# Mutating an antibody Fv against a Prochlorococcus DUF2555 protein

Target, a DUF2555 domain-containing protein from Prochlorococcus (possibly one domain of it): MKFISENQISAELVNSFDEEMTIELAKRLEEDNYNTPFDGLKDWHLLRALAINRPELTTNYIHLLDQEPFDEN

Starting Fv (each chain numbered sequentially; H: marks heavy-chain residues, L: light-chain residues, and target residues have no prefix): VH: EVHLVESGGGLVQPGRSLRLSCAASGFTFSRYFMHWVRQAPGKGLEWVSDINRNGDYQGYADSVKGRFTVSRDNAKNSLYLQMNSLRGEDTAIYYCAKLLIIFGSGPSLAMDVWGQGTTVTVSS VL: DIQMTQSPILLSASVGDRVTITCRASQSISYYLNWYQQRTNGSPRLLIYAASSLYSGVPSRFSGSGSGTDFTLTINSLQPDDEADYYCQQFDDDTGYTFGAGTRLEIK

Structure prediction before any mutation:
Amino acid sequence: MKFISENQISAELVNSFDEEMTIELAKRLEEDNYNTPFDGLKDWHLLRALAINRPELTTNYIHLLDQEPFDEN
Amino acid sequence: EVHLVESGGGLVQPGRSLRLSCAASGFTFSRYFMHWVRQAPGKGLEWVSDINRNGDYQGYADSVKGRFTVSRDNAKNSLYLQMNSLRGEDTAIYYCAKLLIIFGSGPSLAMDVWGQGTTVTVSS
Amino acid sequence: DIQMTQSPILLSASVGDRVTITCRASQSISYYLNWYQQRTNGSPRLLIYAASSLYSGVPSRFSGSGSGTDFTLTINSLQPDDEADYYCQQFDDDTGYTFGAGTRLEIK
């Protein structure tokens, strides 16, 4: 399993991220073209961990963490 | 306004095939994973299948693998379940369901909108 | 496979009561658990997602708690319309989606 569960998001992984990796993560979440919803959930948790611990990387991507679960315009 | 409506259920003999449809309205169908869940008479809920947004990746419960095929037509806002080699244990109400949006509300792989169901009876 | 054990199978209670329904997973599922209500002849209705988050439009007398293996759904101040079957549902990338066997809540 290459995707990261909530319990596998380590400080080492978070600290290893750079801007390019964060852009790629955000792109996957924006495209939302995952094979399974578990893959999307793992990326969401990773972006959230980055927003908490590395906010300098995620300034432009906070909108991906803030969607209404039911309502769609 | 958000609606899912299943159709295509009926009485069929074992070994025969049946195709279920689920018509979606009130939301952007092509943005959501969709599910089939069934409920045998007097029993609980059993997940059957899911399909991703584009329809190019499908999941199945072990009990239906090789016999059932899920598909979708995003231009028609429709989800389908082709059921082949039907058995008595496939007798159930079949529901389609929409997956909740993955993020913004915390981690959730919940099914927030369900149809009314369509009944499949497999009996000789 | 992850097995979900739901208890009690049948619960009888009175309007105004506080009731608790339990769901236990055979291995840790973190907080990846949802609760549904199904009234007689009705479709499932989402109540609680992610163990404790209340779904939009669900009355606040419903609440969920737990993580890991032990989860509870609590209904405070039971109402007549709460008579239903209740299901927990886990999700896991190895096993997919598994529902508990259900709890029938009867109002006396």

All structures and effects on binding here are a model's predictions, not measurements.

## Step 1: H:Asn52Arg + H:Tyr57Val + H:Leu99Arg + H:Leu109Tyr

Would this variant bind the target more weakly than the starting design, or more strongly?

Result: Far more weakly, the prediction says. In the starting CDR-H2, H:Asn52 hydrogen-bonds to the backbone of target Tyr34, and H:Tyr57 rests against Asn35 and Thr36. In CDR-H3, both leucines cover Pro37, and H:Leu109 also meets Phe38. The variant cannot be placed reliably. Charge and bulk may suit this nonpolar patch poorly, but no single mutation can be blamed.

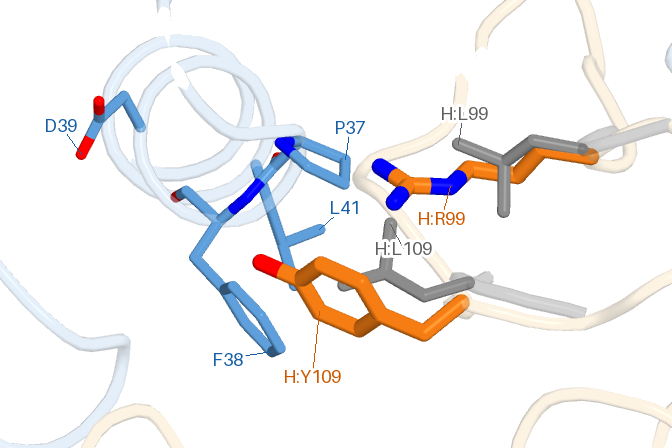
H:Leu109Tyr and H:Leu99Arg are overlaid on the earlier pose near target Pro37 and Phe38, with old side chains gray, new ones orange and target residues blue. Each close-up shows one of several predicted models, with close polar atoms joined by dashes; the description keeps to bonds found in a majority of the models.

## Step 2: H:Phe33Asp + H:Asp56Glu + L:Asp93Ser

Is there any binding benefit from these mutations?

Result: None; together they are a large predicted liability. H:Phe33 in CDR-H1 lies across target Asn35, Thr36 and Pro37, while H:Asp56 only grazes Asn35. L:Asp93 in CDR-L3 contacts Met1 and Phe38. The variant has no dependable pose, though trading a broad ring for a small charged group plausibly costs packing.

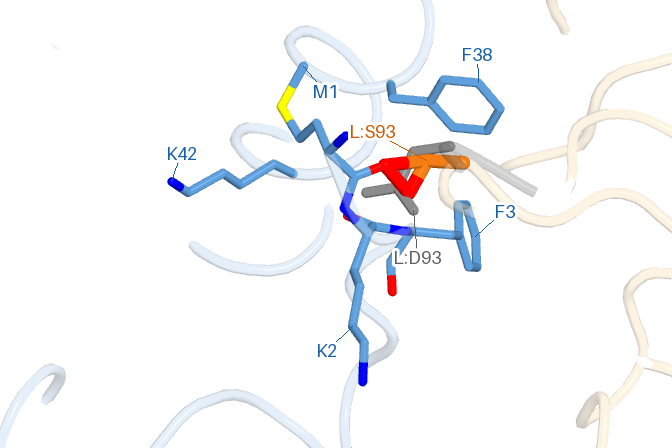
L:Asp93Ser is shown with target Met1, Phe38 and Lys42.

## Step 3: H:Ser105Val + H:Pro107Leu + L:Tyr31Val

Would this variant outcompete the running best for the target?

Result: No, it is predicted to lose. H:Pro107 in CDR-H3 sits against target Leu41 and Trp44, whereas H:Ser105 and L:Tyr31 only brush Gln67 and His45, respectively. The new pose is uncertain. Proline restricts the backbone, so replacing it may loosen the loop.

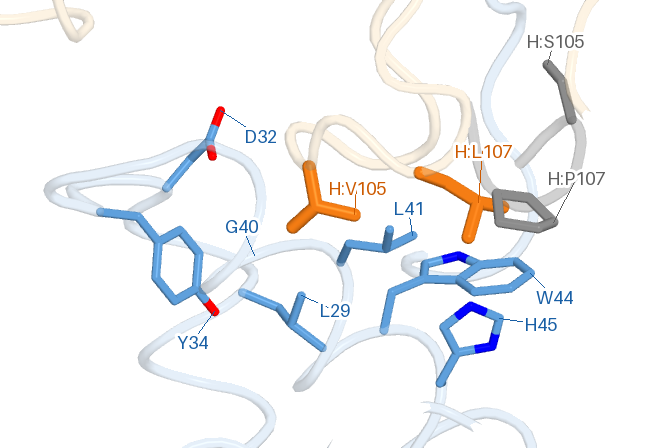
H:Ser105Val and H:Pro107Leu are overlaid on the earlier pose near target Leu41, Trp44 and His45.

## Step 4: L:Phe91Leu

Would L:Phe91Leu make binding weaker or stronger?

Result: Stronger, by prediction, so it enters the running best. The CDR-L3 phenylalanine presses against target Phe38, while leucine hardly reaches it. Elsewhere, H:Arg31 gains packing with Phe70 and H:Asn52 with Asn35. The smaller side chain may let the heavy chain settle more closely.

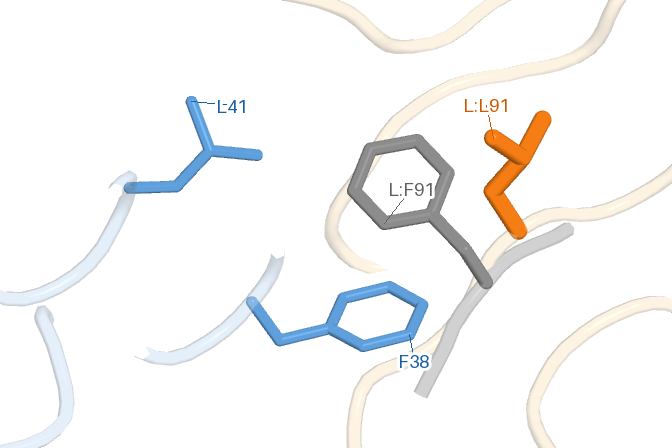
L:Phe91Leu is shown with target Phe38 and Leu41.

## Step 5: H:Arg53Asn

Does binding gain anything from H:Arg53Asn?

Result: No, it is a predicted liability. The CDR-H2 arginine lies against target Asp32, forms a salt bridge with it and hydrogen-bonds to its backbone. Asparagine keeps only the backbone bond. H:Asn52 also loses its packing with Asn35, and H:Tyr57 with Thr36. This lone mutation suggests that a long, positive side chain helps anchor the loop.

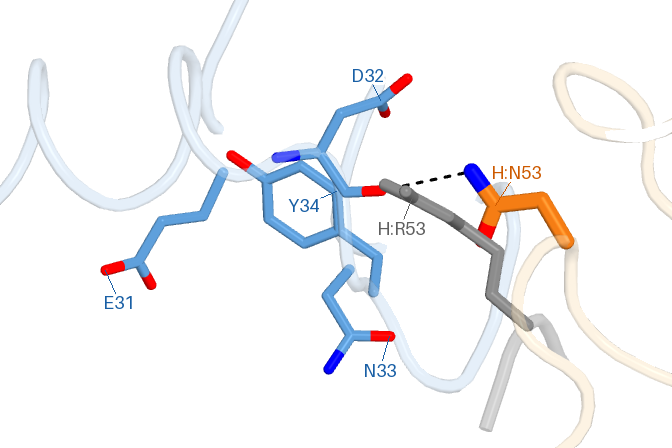
H:Arg53Asn is shown with target Glu31, Asp32 and Asn33.

## Step 6: H:Pro107Tyr + L:Ser56Pro + L:Asp93Leu

Would this variant beat the running best to the target?

Result: No, it is expected to lose. H:Tyr107 keeps target Leu41 and Trp44 but gives up the proline's current contact with His45. L:Leu93 keeps Phe38 but cannot form the salt bridge that aspartate now makes with Lys42. L:Pro56 in CDR-L2 picks up Phe70, while H:Arg31 loses it and H:Leu109 loses Leu41. The losses apparently outweigh the new contact.

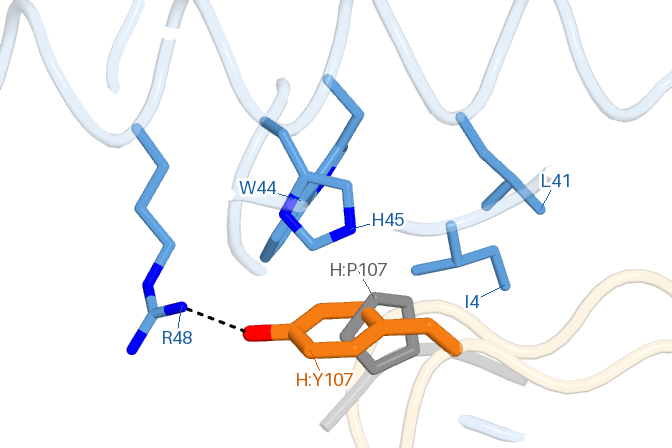
H:Pro107Tyr is shown with target Leu41, Trp44 and His45.

## Step 7: H:Asn52Ile + H:Pro107Asn + L:Asp92Trp

Would this variant bind more weakly than the running best, or more strongly?

Result: Much more weakly, according to the model, which finds no reliable pose. Beforehand, H:Asn52 lies against target Asn35, H:Pro107 meets Leu41, Trp44 and His45, and L:Asp92 skims Phe38. A polar residue facing that largely hydrophobic helix surface is one suspect, and the bulky tryptophan is another.

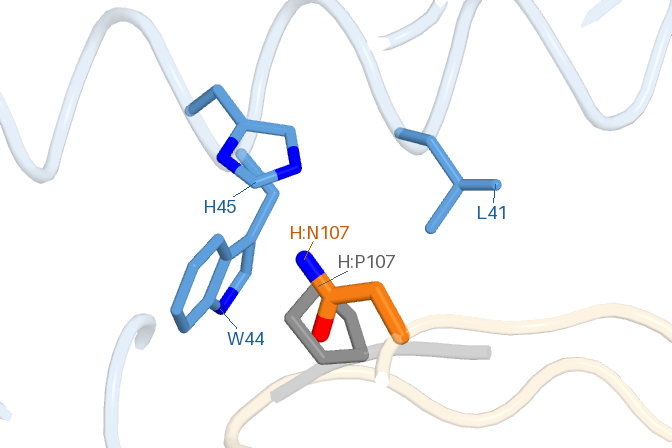
H:Pro107Asn is shown with target Leu41, Trp44 and His45.

## Step 8: H:Asp56Glu + H:Gly104Tyr + L:Asp92Arg

Do these mutations bring any binding benefit?

Result: None; the set is predicted to hurt. H:Glu56 loses a faint contact with target Asn35, H:Tyr104 loses faint ones with Trp44 and Gln67, and L:Arg92 still only skims Phe38. H:Ile101 gains Leu41, but H:Pro107 leaves Trp44 and H:Thr28 loses a backbone hydrogen bond to Glu72. Replacing the flexible glycine may reshape CDR-H3.

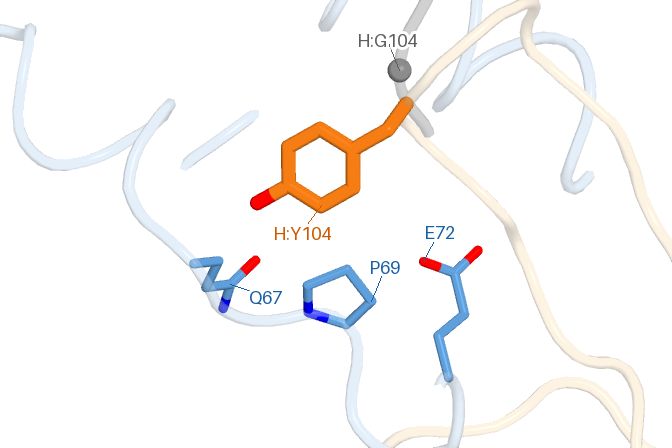
H:Gly104Tyr is shown near target Gln67, Pro69 and Glu72, with the old binder overlaid on the new pose.

## Step 9: H:Arg53Lys + H:Asn54Ser + H:Ile101Glu + H:Ser105Met

Would this variant outcompete the running best?

Result: Yes, it is predicted to, and all four mutations carry forward. H:Lys53 drops the backbone bond to target Asp32 but keeps the packing and salt bridge. H:Ser54 hydrogen-bonds to Asn33 through backbone and side chain, where asparagine has no stable contact in the preceding design. H:Glu101 grazes Pro37 and Pro69 much as isoleucine does, and H:Met105 just reaches Arg48. H:Lys98 gains a salt bridge to Asp71, while contacts with Thr36, Glu72 and Asn73 are lost elsewhere. The new polar bonds may explain the gain, but the credit is shared.

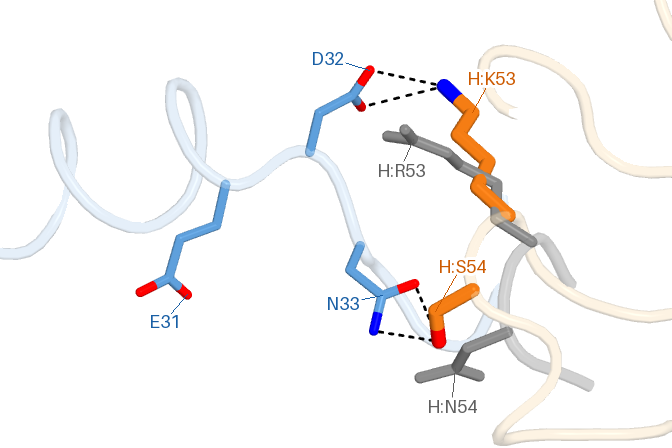
H:Arg53Lys and H:Asn54Ser are shown with target Glu31, Asp32 and Asn33.

## Step 10: H:Ile102Leu + L:Ser28Tyr + L:Ile29Ala + L:Asp93Phe

Would these mutations weaken binding or strengthen it?

Result: They are predicted to weaken it greatly. The pose shifts, and H:Leu102 firms up a light contact with target Pro69. In CDR-L1, L:Tyr28 grazes Phe3 and position 29 stays out of contact. L:Phe93 lies against Ile4, Phe38 and Lys42, but the salt bridge to Lys42 disappears. Extra hydrophobic contact seems not to compensate, although shrinking L:Ile29 could also unsettle its loop.

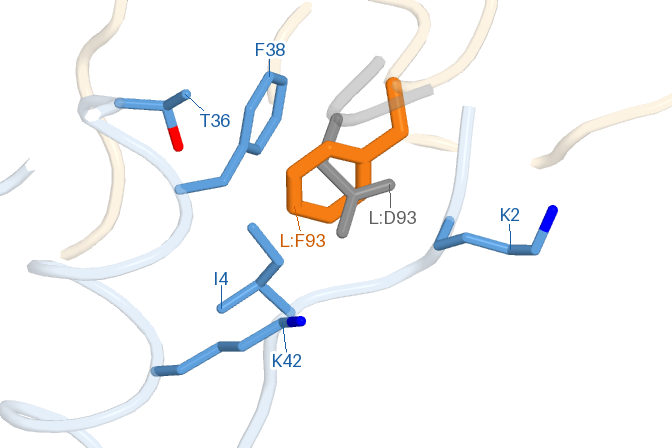
L:Asp93Phe is shown with target Ile4, Phe38 and Lys42.

## Step 11: H:Leu99Phe + L:Asp93Glu

Is there any binding benefit from this pair?

Result: Yes, a predicted benefit, and both join the running best. H:Phe99 covers target Pro37 as leucine does, and aromatic rings often stack well on proline. L:Glu93 preserves the Phe38 contact and Lys42 salt bridge, despite nearing the negative Asp39. As the pose shifts, H:Ile102 gains Gln67 and Pro69, and the H:Thr28 backbone hydrogen-bonds to Asp71. The H:Lys98 salt bridge goes, as do the contacts of H:Pro107 with His45 and H:Leu109 with Pro37. Either mutation could be responsible.

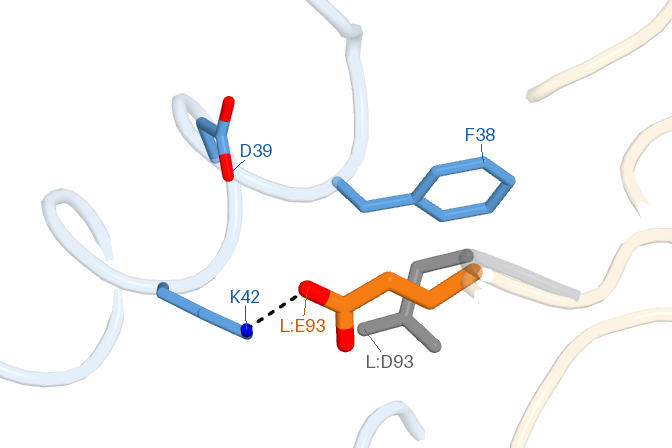
L:Asp93Glu is shown with target Phe38, Asp39 and Lys42.

## Step 12: H:Gly26Pro + H:Tyr32Phe + H:Gly104Leu + L:Tyr97Phe

Would this variant win the target from the running best?

Result: No, the model expects it to lose. Without its hydroxyl, H:Phe32 cannot hydrogen-bond to target Asp71 and meets Phe70 instead. H:Phe27 and H:Thr28 also lose Asp71 as the pose moves. H:Leu104 trades light contacts with Leu41, Trp44 and His45 for Gln67, which H:Ile102 loses. H:Pro26 makes no stable contact, L:Phe97 keeps Phe38, and H:Leu109 gains it. Lost hydrogen bonds or stiffer loops may be the cost.

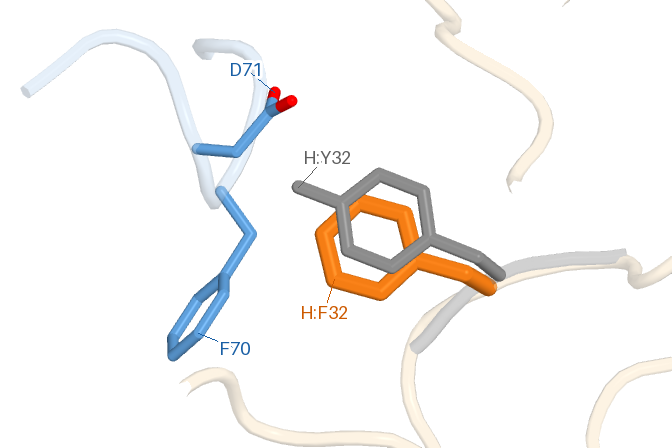
H:Tyr32Phe is shown with target Phe70 and Asp71.

## Step 13: L:Thr95Ser

Would L:Thr95Ser make binding weaker or stronger?

Result: Probably neither; the predictions are roughly equal, and the running best stands. Neither side chain at this CDR-L3 position engages the target. H:Ile102 loses Gln67 and H:Met105 loses Glu6, with little apparent effect.

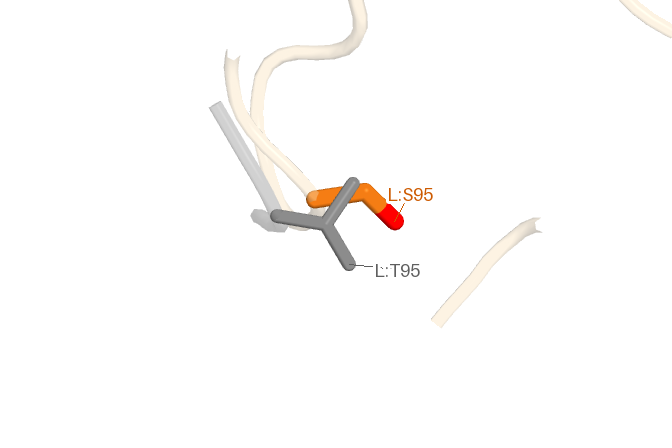
L:Thr95Ser is shown with no target residue close enough to draw.

## Step 14: L:Tyr31Asp + L:Leu33Phe

Does this pair offer any binding benefit?

Result: Neither benefit nor harm is predicted, and the pair is not kept. Both CDR-L1 positions lack stable target contacts before and after, which may explain the tolerance. Heavy-chain contacts with Glu6, Gln67 and Asp71 lapse without evident cost.

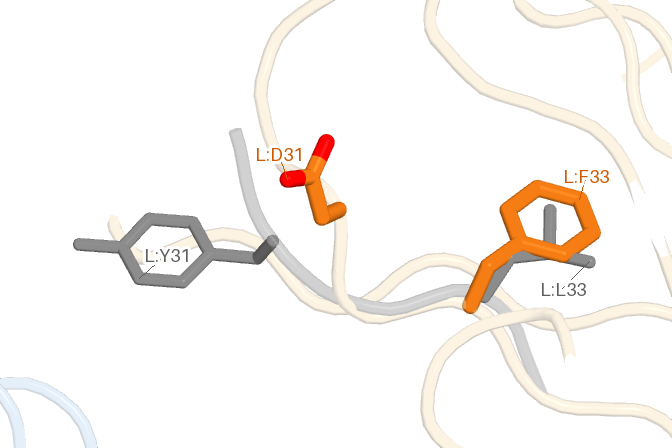
L:Tyr31Asp and L:Leu33Phe are shown with the old binder overlaid on the new pose and no target residue close enough to draw.

## Step 15: H:Gly106Lys + H:Ala110Gly + L:Ser53Arg

Would this variant outcompete the running best for the target?

Result: Yes, it is predicted to, and all three mutations are kept. None of these CDR-H3 and CDR-L2 positions holds a target contact before or after. The pose shifts: L:Tyr32 gains target Phe38, H:Glu101 moves away from the like-charged Asp32, and H:Phe27 and H:Thr28 lose Asp71. Added positive charge may suit this acidic target, but direct contacts do not explain the gain.

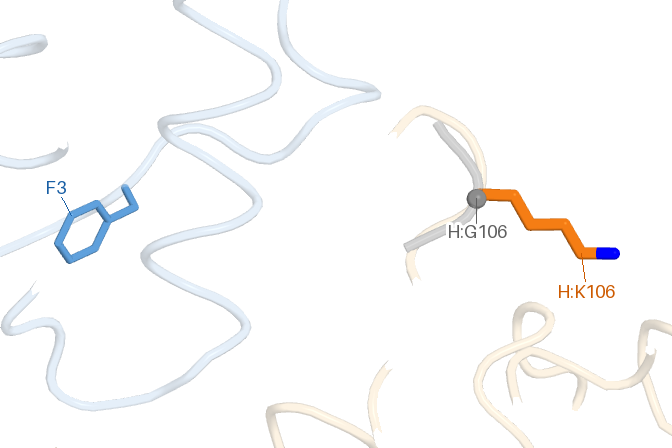
H:Gly106Lys is shown with target Phe3.

## The overall best

The step 15 design ranks far above the start and has a confidently predicted interface: VH: EVHLVESGGGLVQPGRSLRLSCAASGFTFSRYFMHWVRQAPGKGLEWVSDINKSGDYQGYADSVKGRFTVSRDNAKNSLYLQMNSLRGEDTAIYYCAKFLEIFGMKPSLGMDVWGQGTTVTVSS VL: DIQMTQSPILLSASVGDRVTITCRASQSISYYLNWYQQRTNGSPRLLIYAASRLYSGVPSRFSGSGSGTDFTLTINSLQPDDEADYYCQQLDEDTGYTFGAGTRLEIK

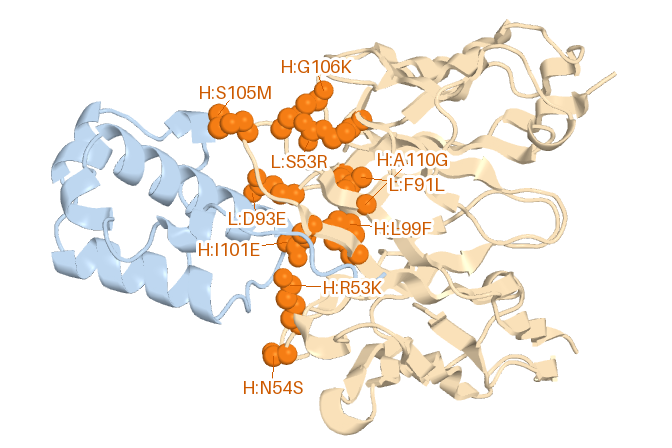
The final complex shows the target in pale blue and the binder in pale orange, with side chains that differ from the start as orange spheres.

## What this target wants from a binder

The predictions favor a nonpolar center. H:Phe33 and H:Phe99 cover target Pro37, while H:Phe103, H:Pro107 and L:Tyr32 share the surface of Phe38, Leu41 and Trp44. H:Ile102, H:Arg31 and H:Tyr32 meet Pro69 and Phe70. At L:91, leucine is favored over phenylalanine.

Around that center, they favor a long positive side chain at H:53 for Asp32, small hydrogen-bonding residues at H:52, H:54 and H:56 for Asn33 and Tyr34, and an acidic residue at L:93 for Lys42.

The clearest thing to avoid is a short, neutral replacement at H:53. Every variant that removes the acid at L:93 or replaces H:Asn52, H:Gly104 or H:Pro107 also fares worse, though always alongside other mutations. Added bulk or contact alone does not reliably improve predicted binding.